The starting design is a 77-residue minibinder, modelled with its first helix and first strand lying against a helical patch of a beta-glucosidase from flowering plants (Mesangiospermae). Structures and effects on binding alike come from computation here, and none has been measured.

The target sequence is: MTIQLILILNIQEAISDGKGPVNPKGVQYYNNLIDELISNGIQPHVTLHHSDLPQALEDEYGGWVGREIVKDFTAYADVCFKIFGDRVLYWTTMNEPNIFSLGGYDIGILPPQRCSAPFGVNCSRGNSSVEPYIVAHHLLLSHASAARLYKKKYQNIKPLQVRL

The starting binder sequence is: MSKVEKYIEALMDRLAYKGLILEDDELIDKDDNYETYSITIYDLLGNKYIQRVTIDLNSDDDDIDNAVKEEIEKIDN

The two are predicted to dock like this:
Amino acid sequence: MTIQLILILNIQEAISDGKGPVNPKGVQYYNNLIDELISNGIQPHVTLHHSDLPQALEDEYGGWVGREIVKDFTAYADVCFKIFGDRVLYWTTMNEPNIFSLGGYDIGILPPQRCSAPFGVNCSRGNSSVEPYIVAHHLLLSHASAARLYKKKYQNIKPLQVRL
Amino acid sequence: MSKVEKYIEALMDRLAYKGLILEDDELIDKDDNYETYSITIYDLLGNKYIQRVTIDLNSDDDDIDNAVKEEIEKIDN
């Protein structure tokens, strides 16, 4: 093994609407990609977190602002570990959580574009004095929950890591 | 949900609020009334910390919340 490639998964590619049934087309796509990489001697490194949260979760409980995201993210991680864990040795739960928290909830320049004056402008909703901290808390808790799940259920595979 | 799981989830929550990540818990001792766990915590710089917590199996939800708060105070010091 000499070459590694980072794959970034999207929640809605594995689970319909972020908490519904497994999305078979998305799973087939990633299975084919992972198998092709391995057949060419390339080790896949998979990143679970993407800034693209399904709109259904945003509508239901406010996405990362809602505490419910911890359970739904963990369930998504569980699906990914189950389906791809036989071939993926290295997992990262999330990429750049600090940038996502600030961009999405303080300044409002990234989706879901939440903010309040004076920290951000032209947002239709949000509270820049509170929401970035709530989101950061939920991101770290979701990482901890997924990592603990991995160790208890999927055993001797390499530990998860957070990327900044 | 068991008393142990309630305790661990409450601890995970409070640690995450402080930027600390509880990633593992391993039972190391038990009797009819108590279980002792070795817990593995990481900070955002990647430093690893191992703590031991003893969980009272007879505690109610308020007892659990208070015990977790006390454990967090130890980490703050």
């Amino acid at each position: 093994m000499t070459i590694q490639l980072i794959l970034i998964l999207n929640i809605q590619e594995a689970i319909s609407d972020g908490k519904g049934p497994v999305n078979p087309k998305g799973v087939q796509y990633y299975n084919n990609l992972i198998d092709e990489l391995i057949s060419n001697g390339i080790q896949p490194h998979v990143t679970l977190h993407h800034s693209d949260l399904p709109q259904a979760l945003e509508d239901e409980y406010g996405g990362w602002v809602g505490r419910e995201i911890v359970k739904d993210f963990t369930a998504y991680a569980d699906v990914c570990f189950k389906i791809f864990g036989d071939r993926v040795l290295y997992w990262t739960t999330m990429n750049e959580p600090n940038i996502f928290s600030l961009g999405g909830y303080d300044i409002g320049i990234l989706p879901p574009q939440r903010c309040s004056a004076p920290f951000g402008v032209n947002c239709s909703r949000g509270n820049s004095s509170v929401e970035p901290y709530i989101v950061a808390h939920h991101l770290l808790l979701s990482h901890a929950s997924a990592a603990r799940l991995y160790k208890k259920k999927y055993q001797n595979i390499k530990p998860l890591q957070v990327r900044l | 949900m068991s008393k142990v799981e309630k305790y661990i989830e409450a601890l995970m929550d409070r640690l995450a609020y402080k930027g600390l990540i509880l990633e593992d818990d391993e039972l190391i001792d038990k009797d009819d009334n108590y279980e002792t766990y070795s817990i593995t915590i990481y900070d955002l710089l990647g430093n690893k910390y191992i703590q031991r917590v003893t969980i009272d199996l007879n505690s109610d939800d308020d007892d659990i919340d208070n015990a977790v708060k006390e454990e967090i105070e130890k980490i703050d010091n």

On the binder's helix, E5 forms a salt bridge with target R148, and I8 rests against that same arginine. M12 covers target A144, S145 and R148. D13 pairs with target R67, hydrogen-bonds to target H137 and touches target L141. A16 sits against target L140 and L141, while Y17 leans on target H137.

On the binder's strand, I21 meets target H143 and A144. E23 hydrogen-bonds to target H143, lies against A147 and pairs with K151, which binder D24 also touches. D25 forms salt bridges with target R148 and K152, plus a backbone hydrogen bond to the latter. From a binder loop, L44 reaches target L140. Each round makes one or more swaps in the working design, the best so far, and is judged against it.

Round 1 combines I21T and D25A, which likely disfavor complex formation strongly. The model cannot place this variant reliably, so only the old contacts offer clues. Threonine is smaller and more polar than the isoleucine that met target H143 and A144, and alanine has no charge to offer target R148 and K152. Either loss could matter.

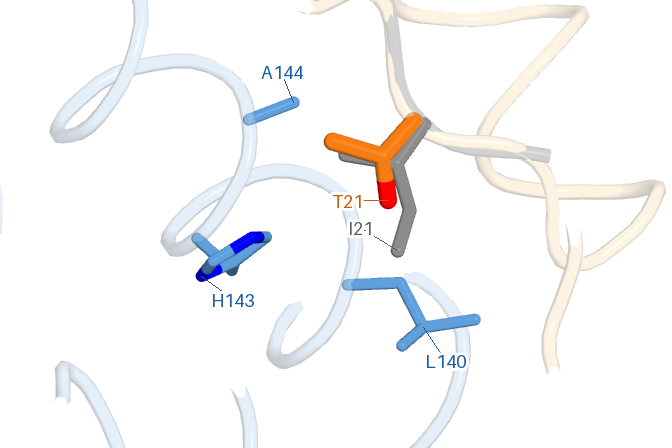
I21T near target L140, H143 and A144, with the variant laid onto the earlier pose, the old side chain gray, the new one orange and target residues blue. These views use one predicted model apiece and draw its polar contacts as dashes; only those that persist from model to model count as bonds in the text.

Round 2 brings A16L and E23D, and due to these swaps the predicted interaction is severely undermined. No dependable binding mode emerges. Leucine adds bulk against target L140 and L141, while aspartate shortens the acid that reached target H143 and K151. This round cannot separate their effects.

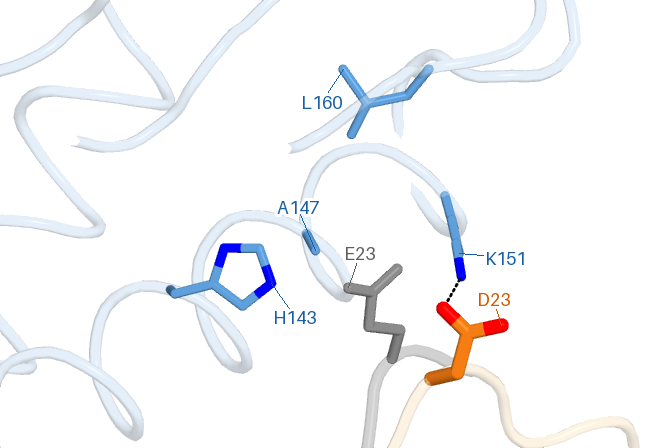
E23D with target H143, A147, K151 and L160.

Round 3 tries E5D and E23G. For binding to the target, the pair is predicted to be highly detrimental, leaving the binder's position uncertain. Aspartate keeps the charge that faced target R148, on a shorter arm. Glycine removes the side chain that engaged target H143, A147 and K151 and may loosen the strand, though its share of the damage is unknown.

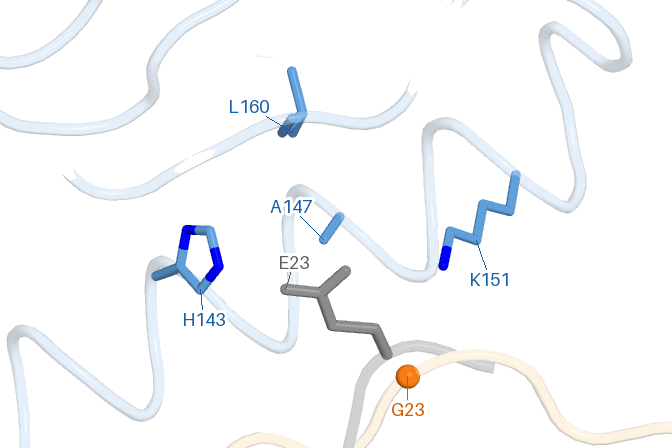
E23G, laid onto the earlier pose, with target H143, A147, K151 and L160.

Round 4 makes Y17Q and D24Y, and this variant's predicted affinity is about the same as the working design's. Glutamine still touches target H137, and the new tyrosine still touches target K151. Meanwhile, the salt bridge to target K152 passes from binder D25 to E5. Both swapped positions appear to tolerate quite different side chains, but with no gain, the starting design stays in place.

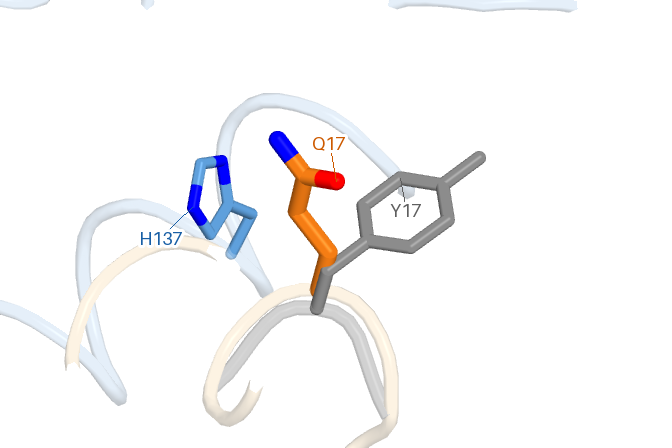
Y17Q with target H137.

A quick pass on round 5, with E5M, I8V and D13N: the set seems to hurt predicted binding badly. The model finds no convincing arrangement for the complex. The swaps neutralize the acids that paired with target R148 and R67 and trim the side chain resting on R148. Lost charge pairing is a plausible cause, although no single swap can be blamed.

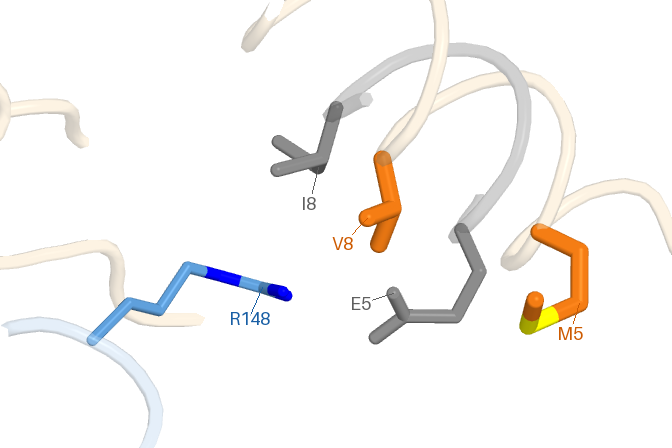
E5M and I8V, laid onto the earlier pose, with target R148.

Round 6 tests A16L alone, which likely disfavors complex formation. Leucine keeps the contacts with target L140 and L141 and reaches H137 too. However, binder D13 loses its backbone hydrogen bond to target H137 and its contact with L141, and binder I21 comes away from target H143. The larger side chain appears to wedge its neighbors off the surface, so an added contact need not be a net gain.

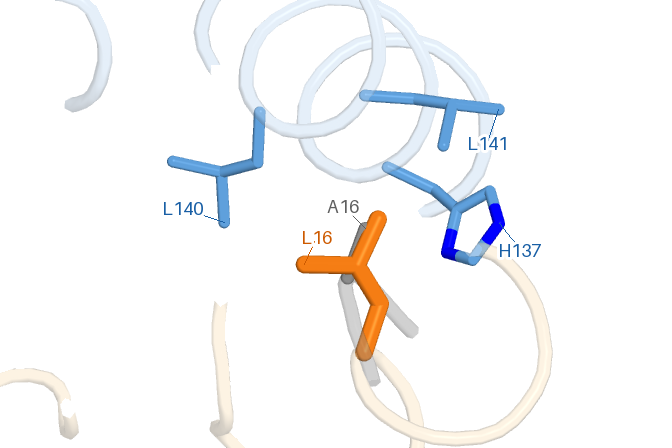
A16L with target H137, L140 and L141.

In round 7, due to E5L and Y42E, the modelled interaction is greatly weakened, and the binder has no well-defined placement. Leucine cannot form a salt bridge with target R148. Binder Y42, on the second strand, had no steady target contact, so any effect of its swap might come through the fold or the overall charge.

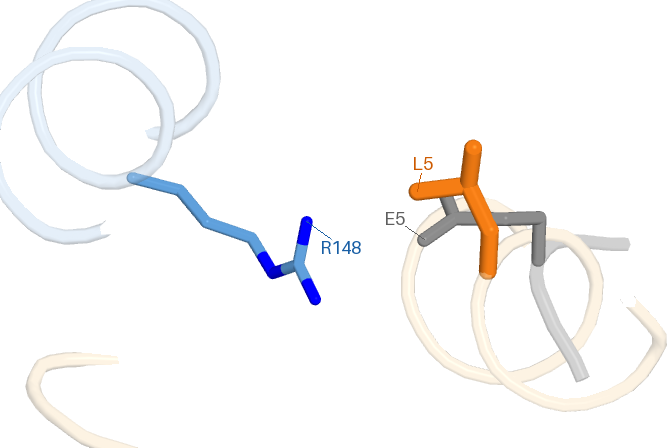
E5L with target R148.

Round 8 changes consecutive strand residues with L22S, E23D and D24E. For binding, the combination is predicted to be very damaging, and it yields no trustworthy complex. Both acids keep their charge but change their reach near target K151. Serine replaces a leucine that only grazed target A144 and R148 but may have supported the binder's fold. The old contacts do not single out a cause.

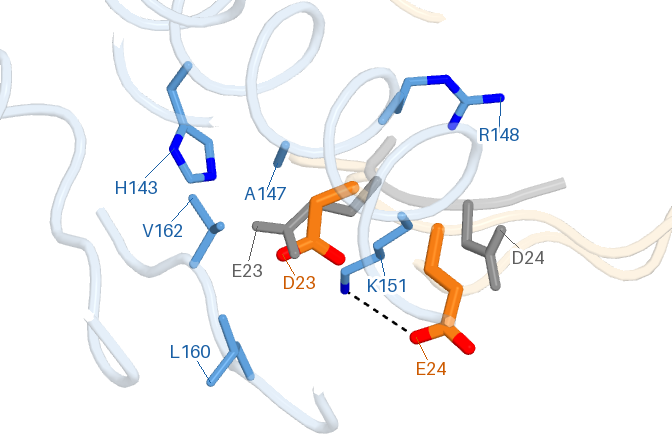
E23D and D24E with target H143, A147, R148, K151, L160 and V162.

Round 9 introduces E5W, Y17F and Y42W, and the variant's computed affinity is far lower than the working design's. How it would dock is unresolved. Tryptophan replaces the acid facing target R148, phenylalanine drops a hydroxyl beside target H137, and position 42 grows bulkier. Each variant without an acid at position 5 has fared badly, though always with other swaps present.

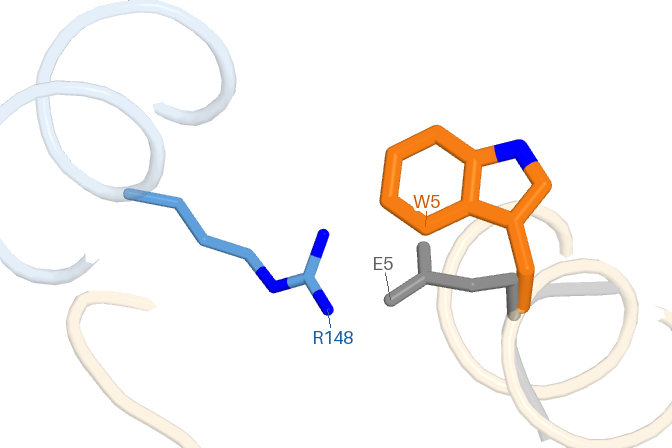
E5W, laid onto the earlier pose, with target R148.

A quick pass on round 10, with A16S: it seems to hurt predicted binding. Serine still touches target L141 but loses L140, and binder D13 also loses its contact with L141. A hydroxyl is probably a poor match for this pair of leucines. Taken with A16L, this suggests that the spot needs a side chain that is both small and nonpolar.

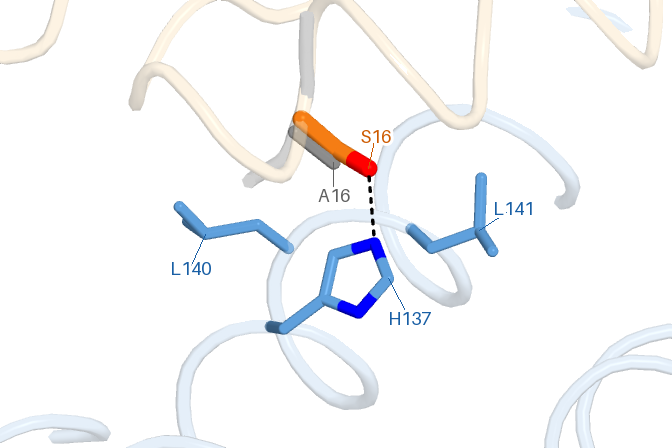
A16S with target H137, L140 and L141.

Round 11 applies D13Q, I21T and D25Q, which likely disfavor complex formation by a wide margin. The model settles on no reliable fit. Glutamine can hydrogen-bond, but it cannot replace the salt bridges from D13 to target R67 or from D25 to target R148 and K152. Threonine also offers less nonpolar surface to target H143 and A144, so several anchors may weaken together.

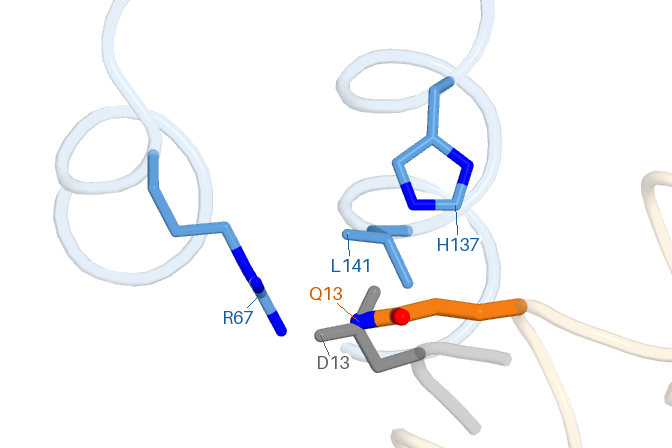
D13Q with target R67, H137 and L141.

Round 12 brings I8K, E23F and L44G, and due to this trio the predicted interaction is heavily undermined, with no credible docking. Lysine puts a positive charge beside target R148, phenylalanine removes the acid paired with target K151, and glycine gives up the side chain that touched target L140. Any of these could contribute.

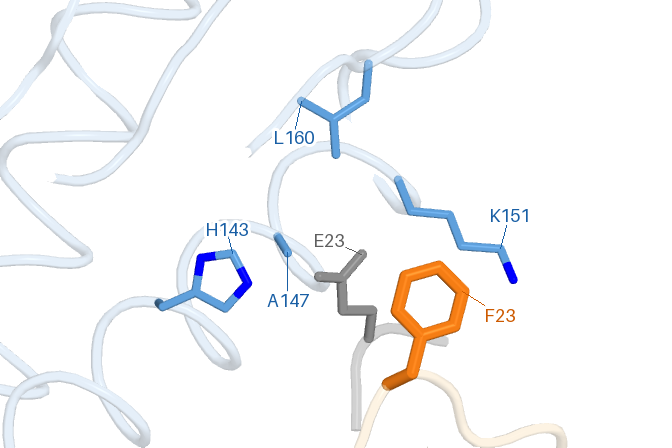
E23F with target H143, A147, K151 and L160.

Round 13 tries Y17F, D25E and L44M. For binding to the target, the set is predicted to be detrimental. Phenylalanine stays on target H137, and methionine keeps target L140 while adding L164. Glutamate preserves the salt bridges to target R148 and K152 but loses the backbone hydrogen bond to K152.

Elsewhere, binder M12, L22 and Y42 gain contacts with target L141, R148 and H143, respectively. However, binder E5 and I8 both let go of target R148, and M12 leaves target S145. Loosening the start of the binder's helix may outweigh the gains.

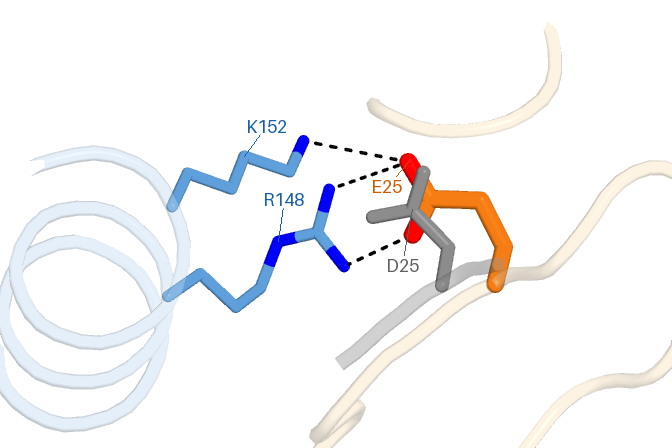
D25E with target R148 and K152.

Round 14 pairs M1E with E23D, and the variant's predicted affinity is higher than the working design's. The shorter D23 keeps the salt bridge to target K151 and adds a backbone hydrogen bond to it, while leaving target H143 and A147. Binder Y42 now hydrogen-bonds to target H143, and M12 reaches target L141. In exchange, binder D24 loses target K151 and D25 loses its salt bridge to target K152.

Position 1 has no steady contact before or after, though its new negative charge may suit this basic patch. E23D also appeared in rounds 2 and 8 with different partners, so neither swap can take sole credit. Both are carried into the new working design.

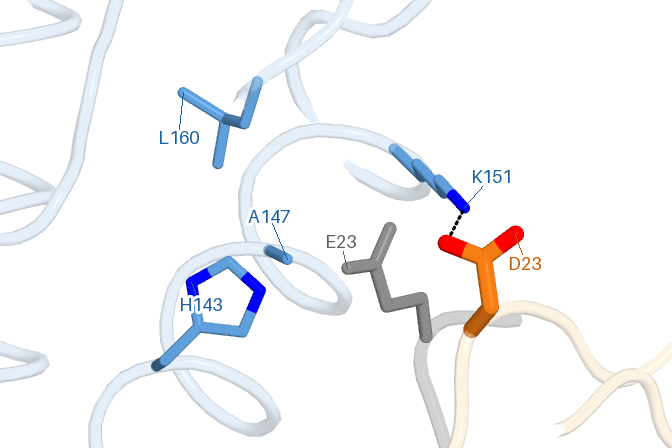
E23D with target H143, A147, K151 and L160.

A quick pass on round 15, with A16N: it seems to hurt predicted binding severely, and the model can no longer seat the binder with any certainty. Asparagine is both larger and more polar than alanine. Against target L140 and L141, it plausibly combines the drawbacks of leucine and serine.

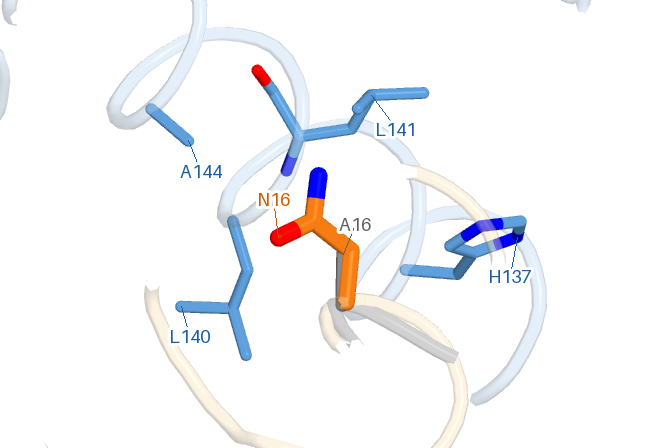
A16N, laid onto the earlier pose, with target H137, L140, L141 and A144.

Round 16 makes I8R, A16G and D23R, which likely disfavor complex formation sharply. No clear bound arrangement results. The arginines bring positive charge toward target R148 and K151, one of them replacing a salt-bridging acid. Glycine removes the methyl group facing target L140 and L141 and tends to destabilize helices. Repulsion and poorer packing are both reasonable suspects.

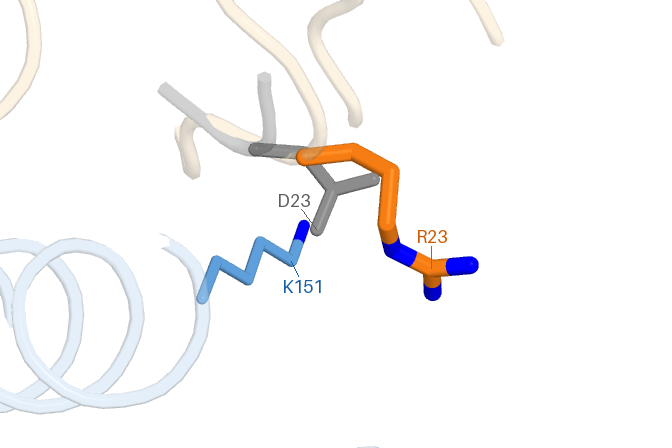
D23R, laid onto the earlier pose, with target K151.

In round 17, due to L22Y, the predicted interaction is reinforced. Leucine only brushed target A144, whereas tyrosine lies across A144, A147 and R148 and makes a backbone hydrogen bond with target H143. The small target alanines probably leave room for a broad ring.

The strand also adjusts: binder I21 gains target L140, D24 forms a salt bridge with target K151, and D25 takes over the backbone hydrogen bond to K151 from D23. Binder M12 loses target L141 and S145. As the only swap, L22Y earns the credit and joins the working design.

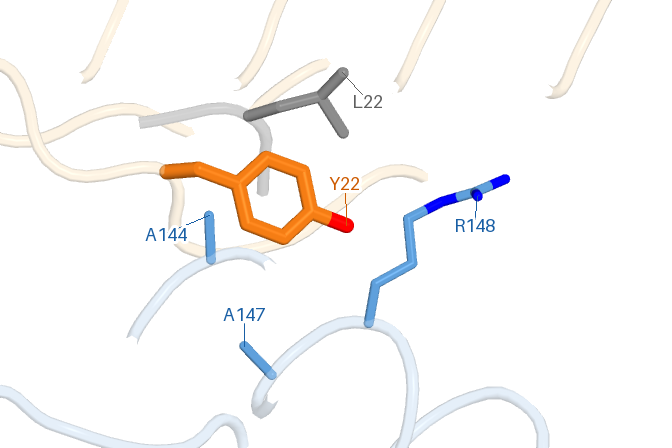
L22Y with target A144, A147 and R148.

Round 18 combines E5D, D24S and L44F. For binding to the target, the set is predicted to be beneficial. D5 retains the salt bridges to target R148 and K152 that E5 makes in the working design. S24 gives up the salt bridge to target K151 and has no steady contact. L44 had been only skimming target P97, N98 and L164, while F44 settles against P97, N98 and L140. The ring's fuller packing is an appealing explanation, but it is not tested alone. All three swaps are kept.

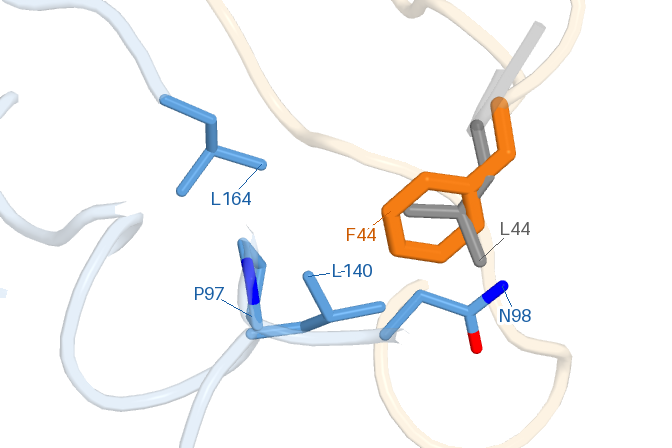
L44F with target P97, N98, L140 and L164.

This last variant is the best overall, carrying M1E, E5D, L22Y, E23D, D24S and L44F. Its interface is modelled with confidence, and its predicted binding is far better than that of the starting design.

The final binder sequence is: ESKVDKYIEALMDRLAYKGLIYDSDELIDKDDNYETYSITIYDFLGNKYIQRVTIDLNSDDDDIDNAVKEEIEKIDN

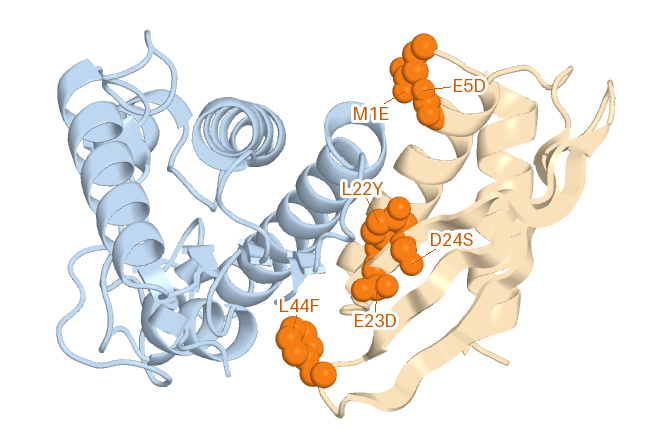
The whole final complex, with the target pale blue, the binder pale orange and the side chains that differ from the start as orange spheres.

For this target, the predictions favor a binder with acids at the basic edges of the patch and closely fitted nonpolar groups between them. Binder position 5 suits aspartate or glutamate facing target R148 and K152. D13 serves target R67 and H137, and D25 serves target R148 and, through a backbone bond, K151. Aspartate at 23 belongs to the best design, though it holds no steady contact there.

In the middle, the predictions favor alanine at binder position 16 against target L140 and L141, supported by nonpolar I8, M12 and I21. They favor tyrosine at 22 over target A144 and A147 and, less certainly, phenylalanine at 44 against target P97, N98 and L140. Positions 17 and 24 appear more forgiving. The clearest thing to avoid is extra bulk or polarity at 16. Judging from combined swaps, the predictions also argue against neutralizing the acids at 5, 13, 23 and 25, or placing positive charge opposite target R148 and K151.